Scientist: The target is a transglycosylase SLT domain-containing protein from Chitinophagaceae: MALPITESQARRATVWLKTHFEQDITAALANTPWTIDLVCAIACQETAYKWLYWINTHQPDIILQRCVLDASGDFPGTSRKAFPKNRTAFEAKYGPALTNMLIEEGNKQRAMPQPDAPNRYKPAKYLYKGYGLFQNDLQNITDNPSFFENRQWYNMGDCVKQLVVELERKAAHASDLRTTVRMYNGSGQRAENYADNVMQFHEIAKMV
The starting minibinder is: SEAFDRLSPADQARAASAASRLENLSDNQVILPFVLENFIDALHDAVDDGDQAAVQATLDKYERIIRRGERLLQ

The two are predicted to dock like this:
């Protein structure tokens, strides 16, 4: 059992998402084959382990804004492909203003209550890699700079539209939904685990 | 990672080994995917604070998690 949250937590997360964002999600999915249940399942896998702690103390819009996670980057020893290489390389290419803004956004998340990570209230000097409810990867700045420049992860519709773009790219080369989800995350055992988890959360979301 | 580059060569070797082993444990479903993320974040915080004791404590903590996880694979 390698789920990032329990089944009970996934039901609670899905109820919260449908209660506060159903209209925004449904509008963003218009004329696509993708469902709100899949969107909720991906959110359960990607970010709910963090934001479930916040749902009783923070407004829904704030919670979206604070989904700035994953400081792993191009950390030696891992197989993770990373962008940026580091803050200095990012700043050299994209300038100090955008770099400082993104560091501040990560620091807003670090200031949130963190029951499992004491001392995370301290400000960081590095960039986070994942932005928004579905963890849009900072390396996507090459294709969609406005998502980061305009803080589009603050908006549920913009998060879902970006997710749809990514899913559609993979679905063109996949035979089924699970394969699409696996390819959306990547390849190898980690991506297989990701897909298995999302499919389990998807079944839960259908019943909520 | 700028934090990784600021570690001593010995601590770089430990950190890279820990990251690789945590990734392997996660791939084998022994630990949750977020354990690696927490390791990296804690290490970055310790380096940014200039807190060598926190660097060592972080490495020690996650190496214990790794050794327990690897015993479960055996």
Where does it sit?

Colleague: Mainly with its second and third helices against the target's Phe75 loop, Tyr49 and Arg110. All structures and effects here are computed predictions, not measurements.

Scientist: How does the binder mutant Ala15Lys + Phe34Tyr + His44Phe + Asp48Ser affect affinity?

Colleague: Predicted affinity falls sharply. Ala15 and His44 originally touch target Phe75, and Phe34 meets target Tyr49. The mutant has no reliable placement, so the cause is unclear.

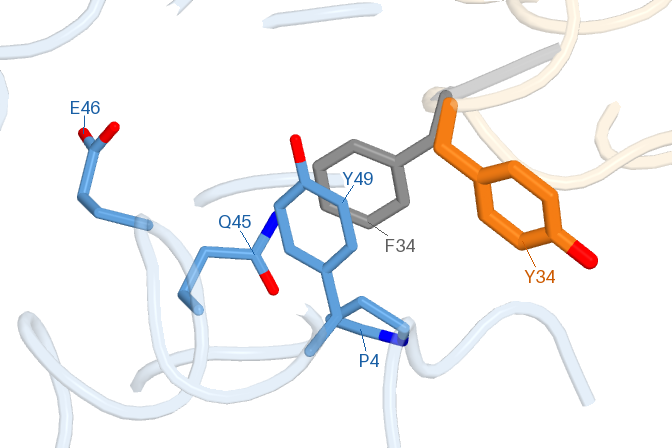
Phe34Tyr on the earlier pose near target Gln45 and Tyr49, with the old side chain gray, the new orange and target residues blue. Here and below, any dashes link polar atoms that lie close in one sampled model; the text follows the consensus of the predictions, so the two can differ.

Scientist: Phe4Leu + Ala19Thr + Asp41Tyr + Asp49Trp: good idea or bad?

Colleague: Bad; modelled binding drops steeply. No trustworthy pose emerges, but Asp41 normally pairs with target Arg110 and Arg120, and Asp49 with target Lys122. Neutral aromatics cannot replace those salt bridges, which may matter.

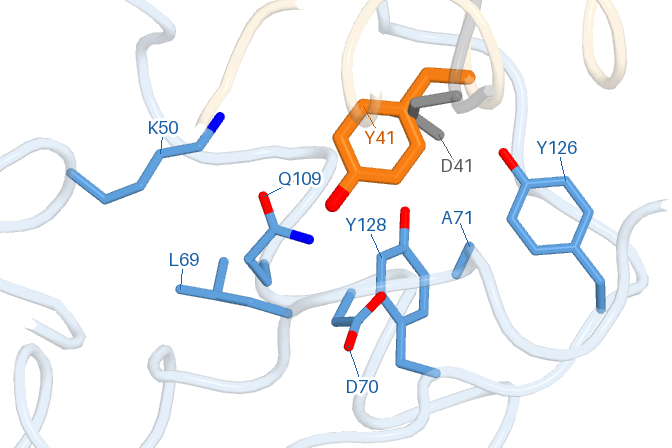
Asp41Tyr near target Tyr126 and Tyr128.

Scientist: Does Phe4Tyr + Gln29Glu weaken or strengthen association?

Colleague: Neither, by prediction. Tyr4 keeps an aromatic ring against target Phe75 and Pro76. Glu29 trades a hydrogen bond with target Asn193 for one with the target's Ala2 backbone.

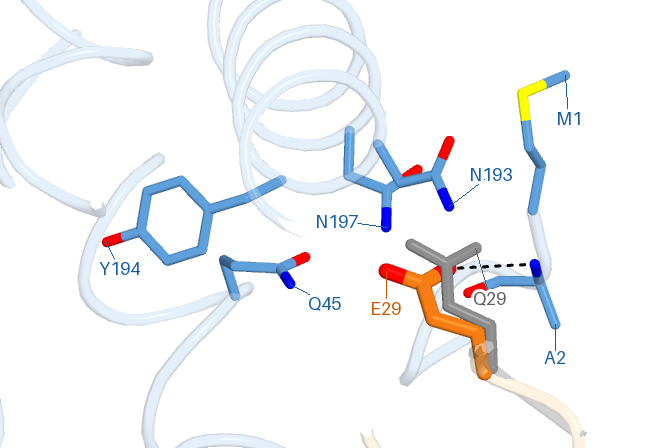
Gln29Glu near target Ala2 and Asn193, with the old binder laid onto the new pose.

Scientist: Your call on Phe4Leu + Glu23Leu + Glu37His + Ile40Asp?

Colleague: Cut; predicted binding is far worse, and the pose is uncertain. The swaps remove Glu23's hydrogen bonds to target Ser79 and put a charge where Ile40 covers target Phe75, both plausible costs.

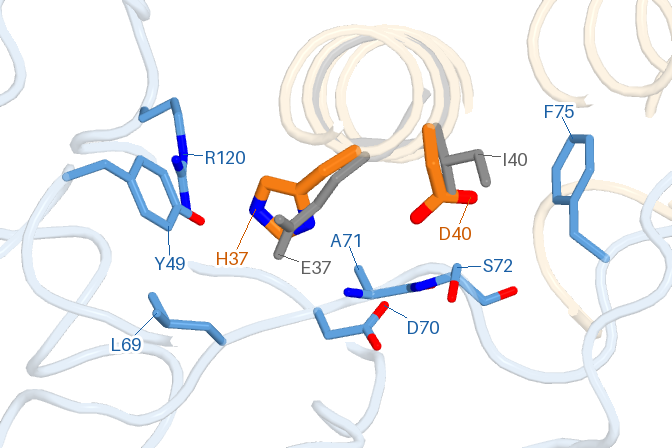
Glu37His and Ile40Asp on the earlier pose near target Tyr49, Asp70 and Phe75.

Scientist: Might Asp5Glu + Ala15Ile + Ser20Ala + His44Phe bind more poorly?

Colleague: Yes, poorer binding is expected. Ile15 and Phe44 still reach target Phe75, but Ala20 only grazes target Gly77, and the binder shifts, losing Gln29's hydrogen bond to target Asn193. No single swap can be blamed.

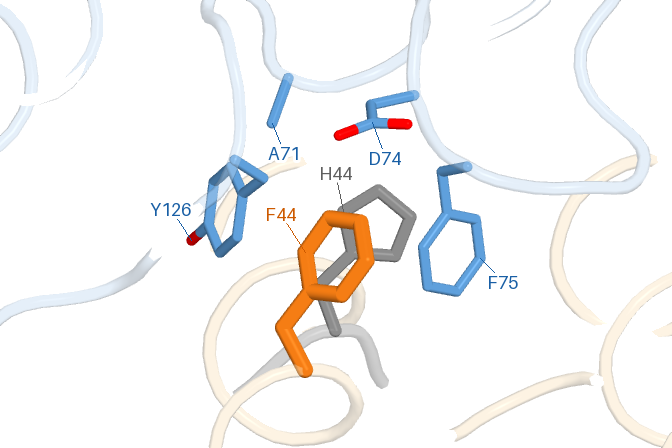
His44Phe near target Phe75 and Tyr126.

Scientist: Evaluate Ala16Lys + Glu37Asp.

Colleague: No discernible effect on predicted affinity. Lys16 still touches target Pro76. The shorter Asp37 gives up hydrogen bonds to target Tyr49 and Asp70, gains one to the target's Ala71 backbone, and remains near Asp70's like charge.

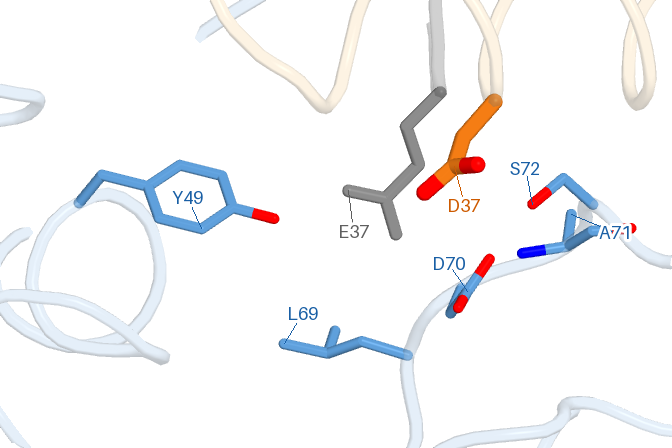
Glu37Asp near target Tyr49, Asp70 and Ala71.

Scientist: Is Asp5Val + Gln29Ile a good idea?

Colleague: Neither good nor bad; computed binding holds steady. Position 5 hardly engages the target. Ile29 cannot hydrogen-bond to target Asn193 but rests against it, Gln189 and Arg190, perhaps compensating.

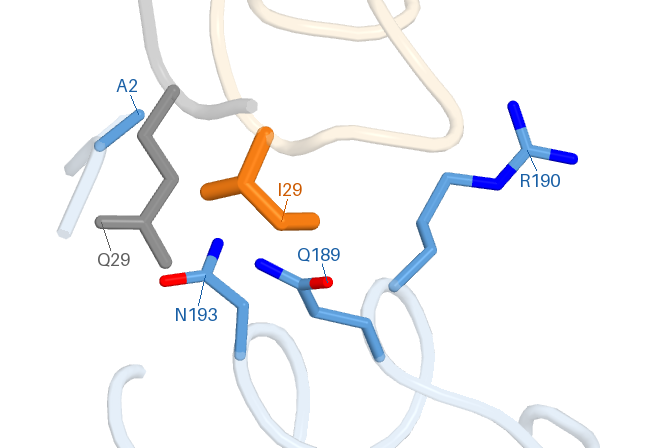
Gln29Ile near target Gln189, Arg190 and Asn193.

Scientist: Does Ser20Gly + Glu23Gln + Gln29Asn weaken or strengthen association?

Colleague: It is predicted to strengthen it, becoming the working design. In a shifted pose, Gly20 makes a backbone hydrogen bond with target Gly77, perhaps because having no side chain allows a closer approach. Gln23 hydrogen-bonds to target Ser72 instead of Ser79, and Asn29 moves to target Ala2 and Pro4. The credit cannot be divided.

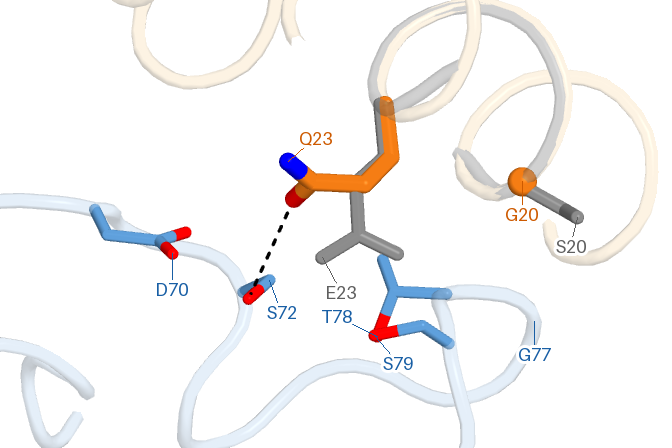
Glu23Gln and Ser20Gly near target Ser72, Gly77 and Ser79, with the old binder laid onto the new pose.

Scientist: Keep or cut Ser1Asn + Pro9Lys + Asp27Glu + Asp45Ser?

Colleague: Keep; modelled binding improves, making this the working design. The contacts don't explain why. Lys9 is off the interface, and the other swaps lose hydrogen bonding to target Asp74 and salt bridges to target Arg190 and Lys122. The binder shifts, bringing its Glu2 against target Ala124 and Lys125, while Gly20's hydrogen bond disappears.

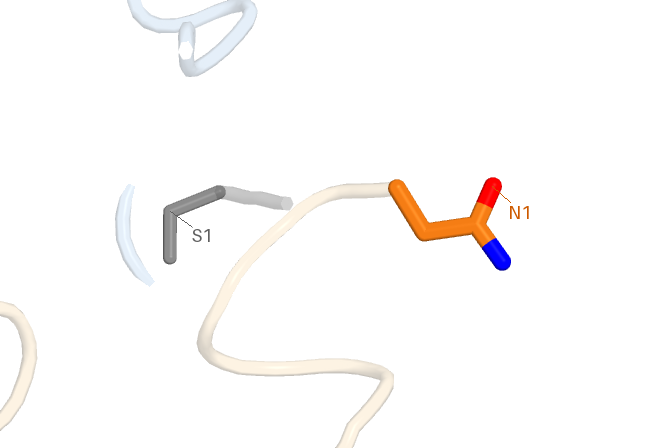
Ser1Asn, with the old binder laid onto the new pose and no target residue near enough to draw.

Scientist: Would Phe4Leu + Leu32Phe + Phe34Leu + Glu37Leu bind more poorly?

Colleague: Yes, much poorer binding is expected. Phe32 spreads across the target's N-terminus, but Leu4 loses target Pro76 and Leu34 loses target Pro4. Leu37 cannot make Glu37's hydrogen bonds to the target backbone at Asp70 and Ala71. Greasy contact seemingly fails to repay those losses.

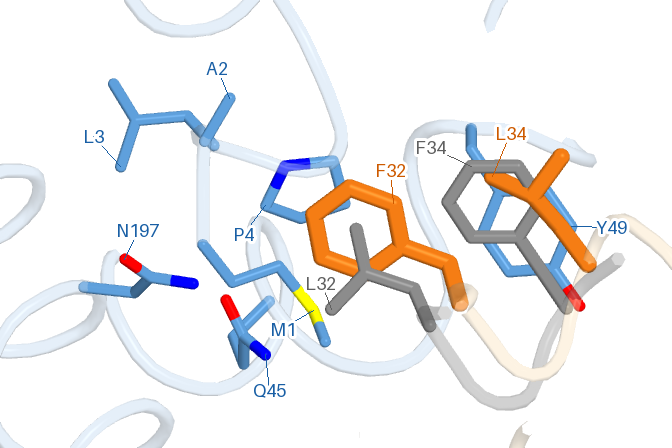
Leu32Phe and Phe34Leu near target Met1, Pro4 and Tyr49.

Scientist: What does His44Val + Ala54Gly do to affinity?

Colleague: Predicted affinity increases, so this becomes the working design. His44 hydrogen-bonds to target Arg110 and Tyr126, whereas neither Val44 nor Gly54 has a lasting contact. The binder settles differently, with Leu32 and Pro33 on target Tyr49, and both Glu37 and Asp41 paired with target Arg110. Removing the histidine may make room for this, though neither swap is tested alone.

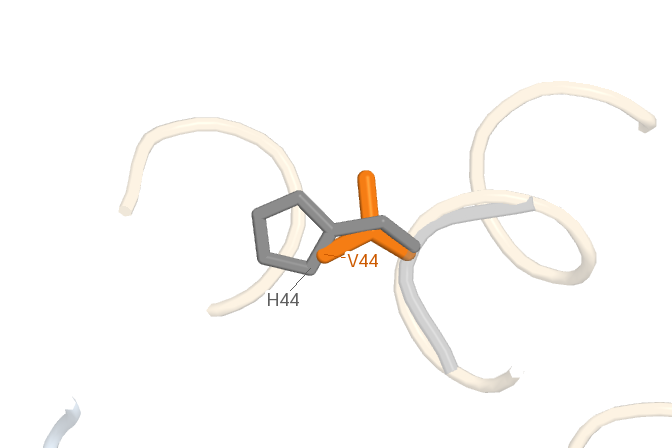
His44Val, with the old binder laid onto the new pose and no target residue close enough to show.

Scientist: Good or bad idea: Leu36Lys + Glu37Asp + Ile40Val + Asp41Glu?

Colleague: Bad; computed binding drops heavily. Lys36 leaves target Phe75 to pair with target Asp70, while Val40 keeps Phe75 and Glu41 keeps target Arg110. Asp37 loses Arg110 and lands beside Asp70's negative charge. Glu37Asp is tolerated in the earlier pose, so the longer reach may matter only in the newer one.

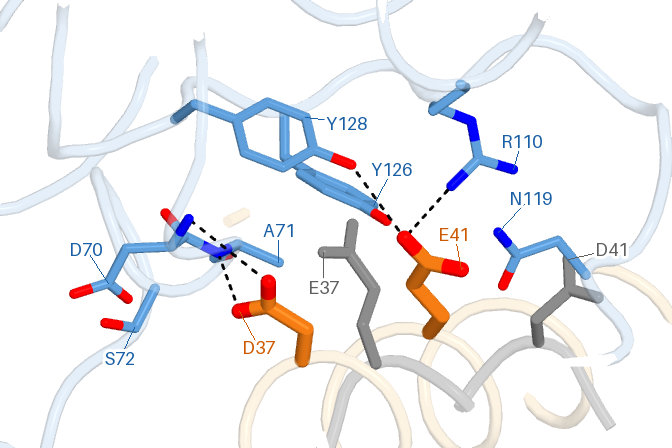
Glu37Asp and Asp41Glu near target Asp70, Arg110 and Tyr128.

Scientist: Is association weaker or stronger with Phe34Ser + Arg68Glu?

Colleague: Neither, as modelled. Position 68 is away from the interface. Ser34 merely brushes target Tyr49 and Pro115, which Phe34 packs against, so the ring appears dispensable here.

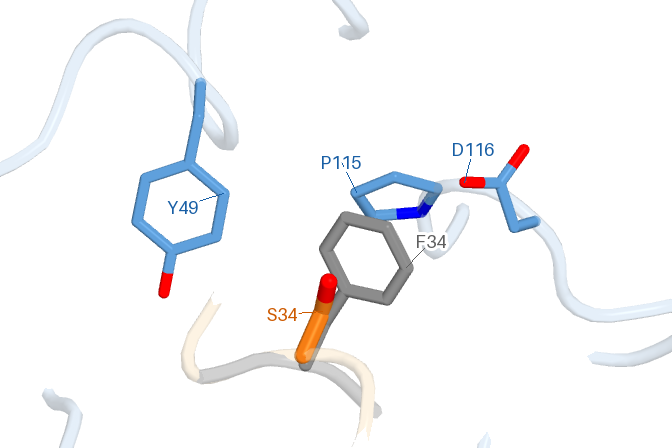
Phe34Ser near target Tyr49, Pro115 and Asp116.

Scientist: Your verdict on Val30Gly + Leu32Ile + Pro33Ala + Glu37Asn?

Colleague: Cut; predicted binding worsens greatly. Ile32 and Ala33 come off target Tyr49, and Gly30 adds only glancing contact. Uncharged Asn37 hydrogen-bonds to Tyr49 but loses the salt bridge with target Arg110. Either loss could help explain the shifted, poorer fit.

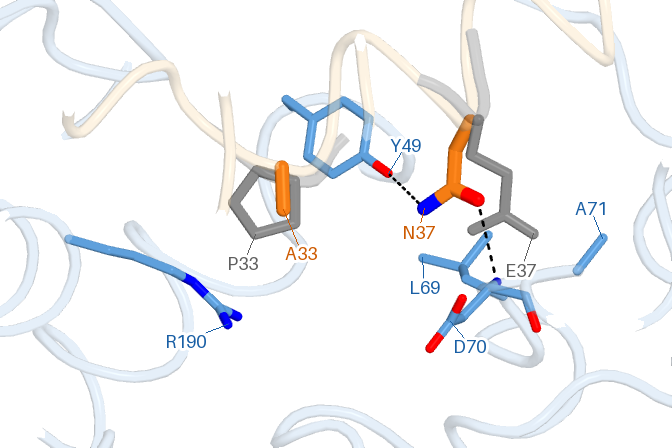
Glu37Asn and Pro33Ala near target Tyr49, Asp70 and Arg190, with the old binder laid onto the new pose.

Scientist: Might Glu27Asp + Leu32Lys bind more poorly?

Colleague: Yes, far poorer binding is expected. Asp27 preserves the salt bridge with target Arg190, so suspicion falls on Lys32. It replaces hydrophobic packing against target Pro4 and Tyr49 with a hydrogen bond to Pro4's backbone. The binder shifts, and its Leu36 and Glu37 leave target Phe75.

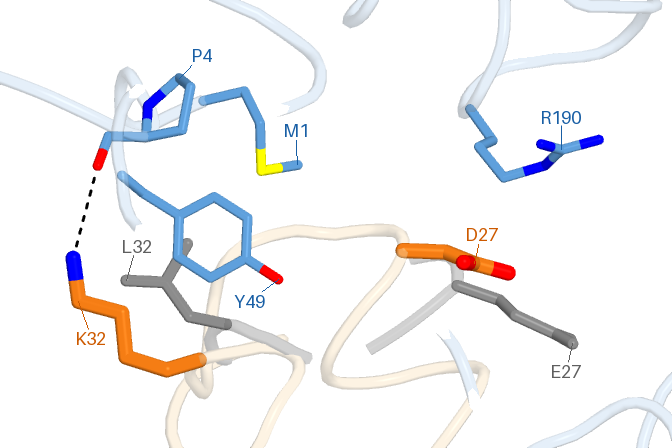
Leu32Lys and Glu27Asp near target Pro4, Tyr49 and Arg190.

Scientist: Which design is best overall?

Colleague: The His44Val + Ala54Gly mutant, which also carries Ser20Gly + Glu23Gln + Gln29Asn and Ser1Asn + Pro9Lys + Asp27Glu + Asp45Ser. It has a confident pose and far better predicted binding than the start: NEAFDRLSKADQARAASAAGRLQNLSENNVILPFVLENFIDALVSAVDDGDQAGVQATLDKYERIIRRGERLLQ

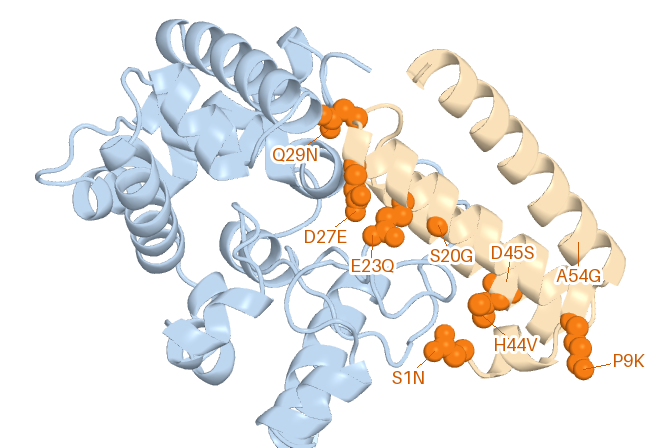
The final complex, target pale blue and binder pale orange, with side chains that differ from the start as orange spheres.

Scientist: What does this target want from a binder?

Colleague: The predictions favor hydrophobic cover with well-placed acids. Binder Leu32 and Pro33 cover target Tyr49, Leu36 and Ile40 cover target Phe75, and an aromatic at position 4 meets target Pro76. Binder Glu37 and Asp41 pair with target Arg110, Glu27 with target Arg190, and Asp48 with target Lys122. Polar binder residues Gln23 and Asn38 hydrogen-bond to the target's loop backbones.

They also favor valine over an aromatic at binder position 44, and leave position 34 some freedom. They argue against replacing Leu32, putting charges at 36 or 40, or removing the acids at 37 and 41, although each of these lessons comes from combined swaps.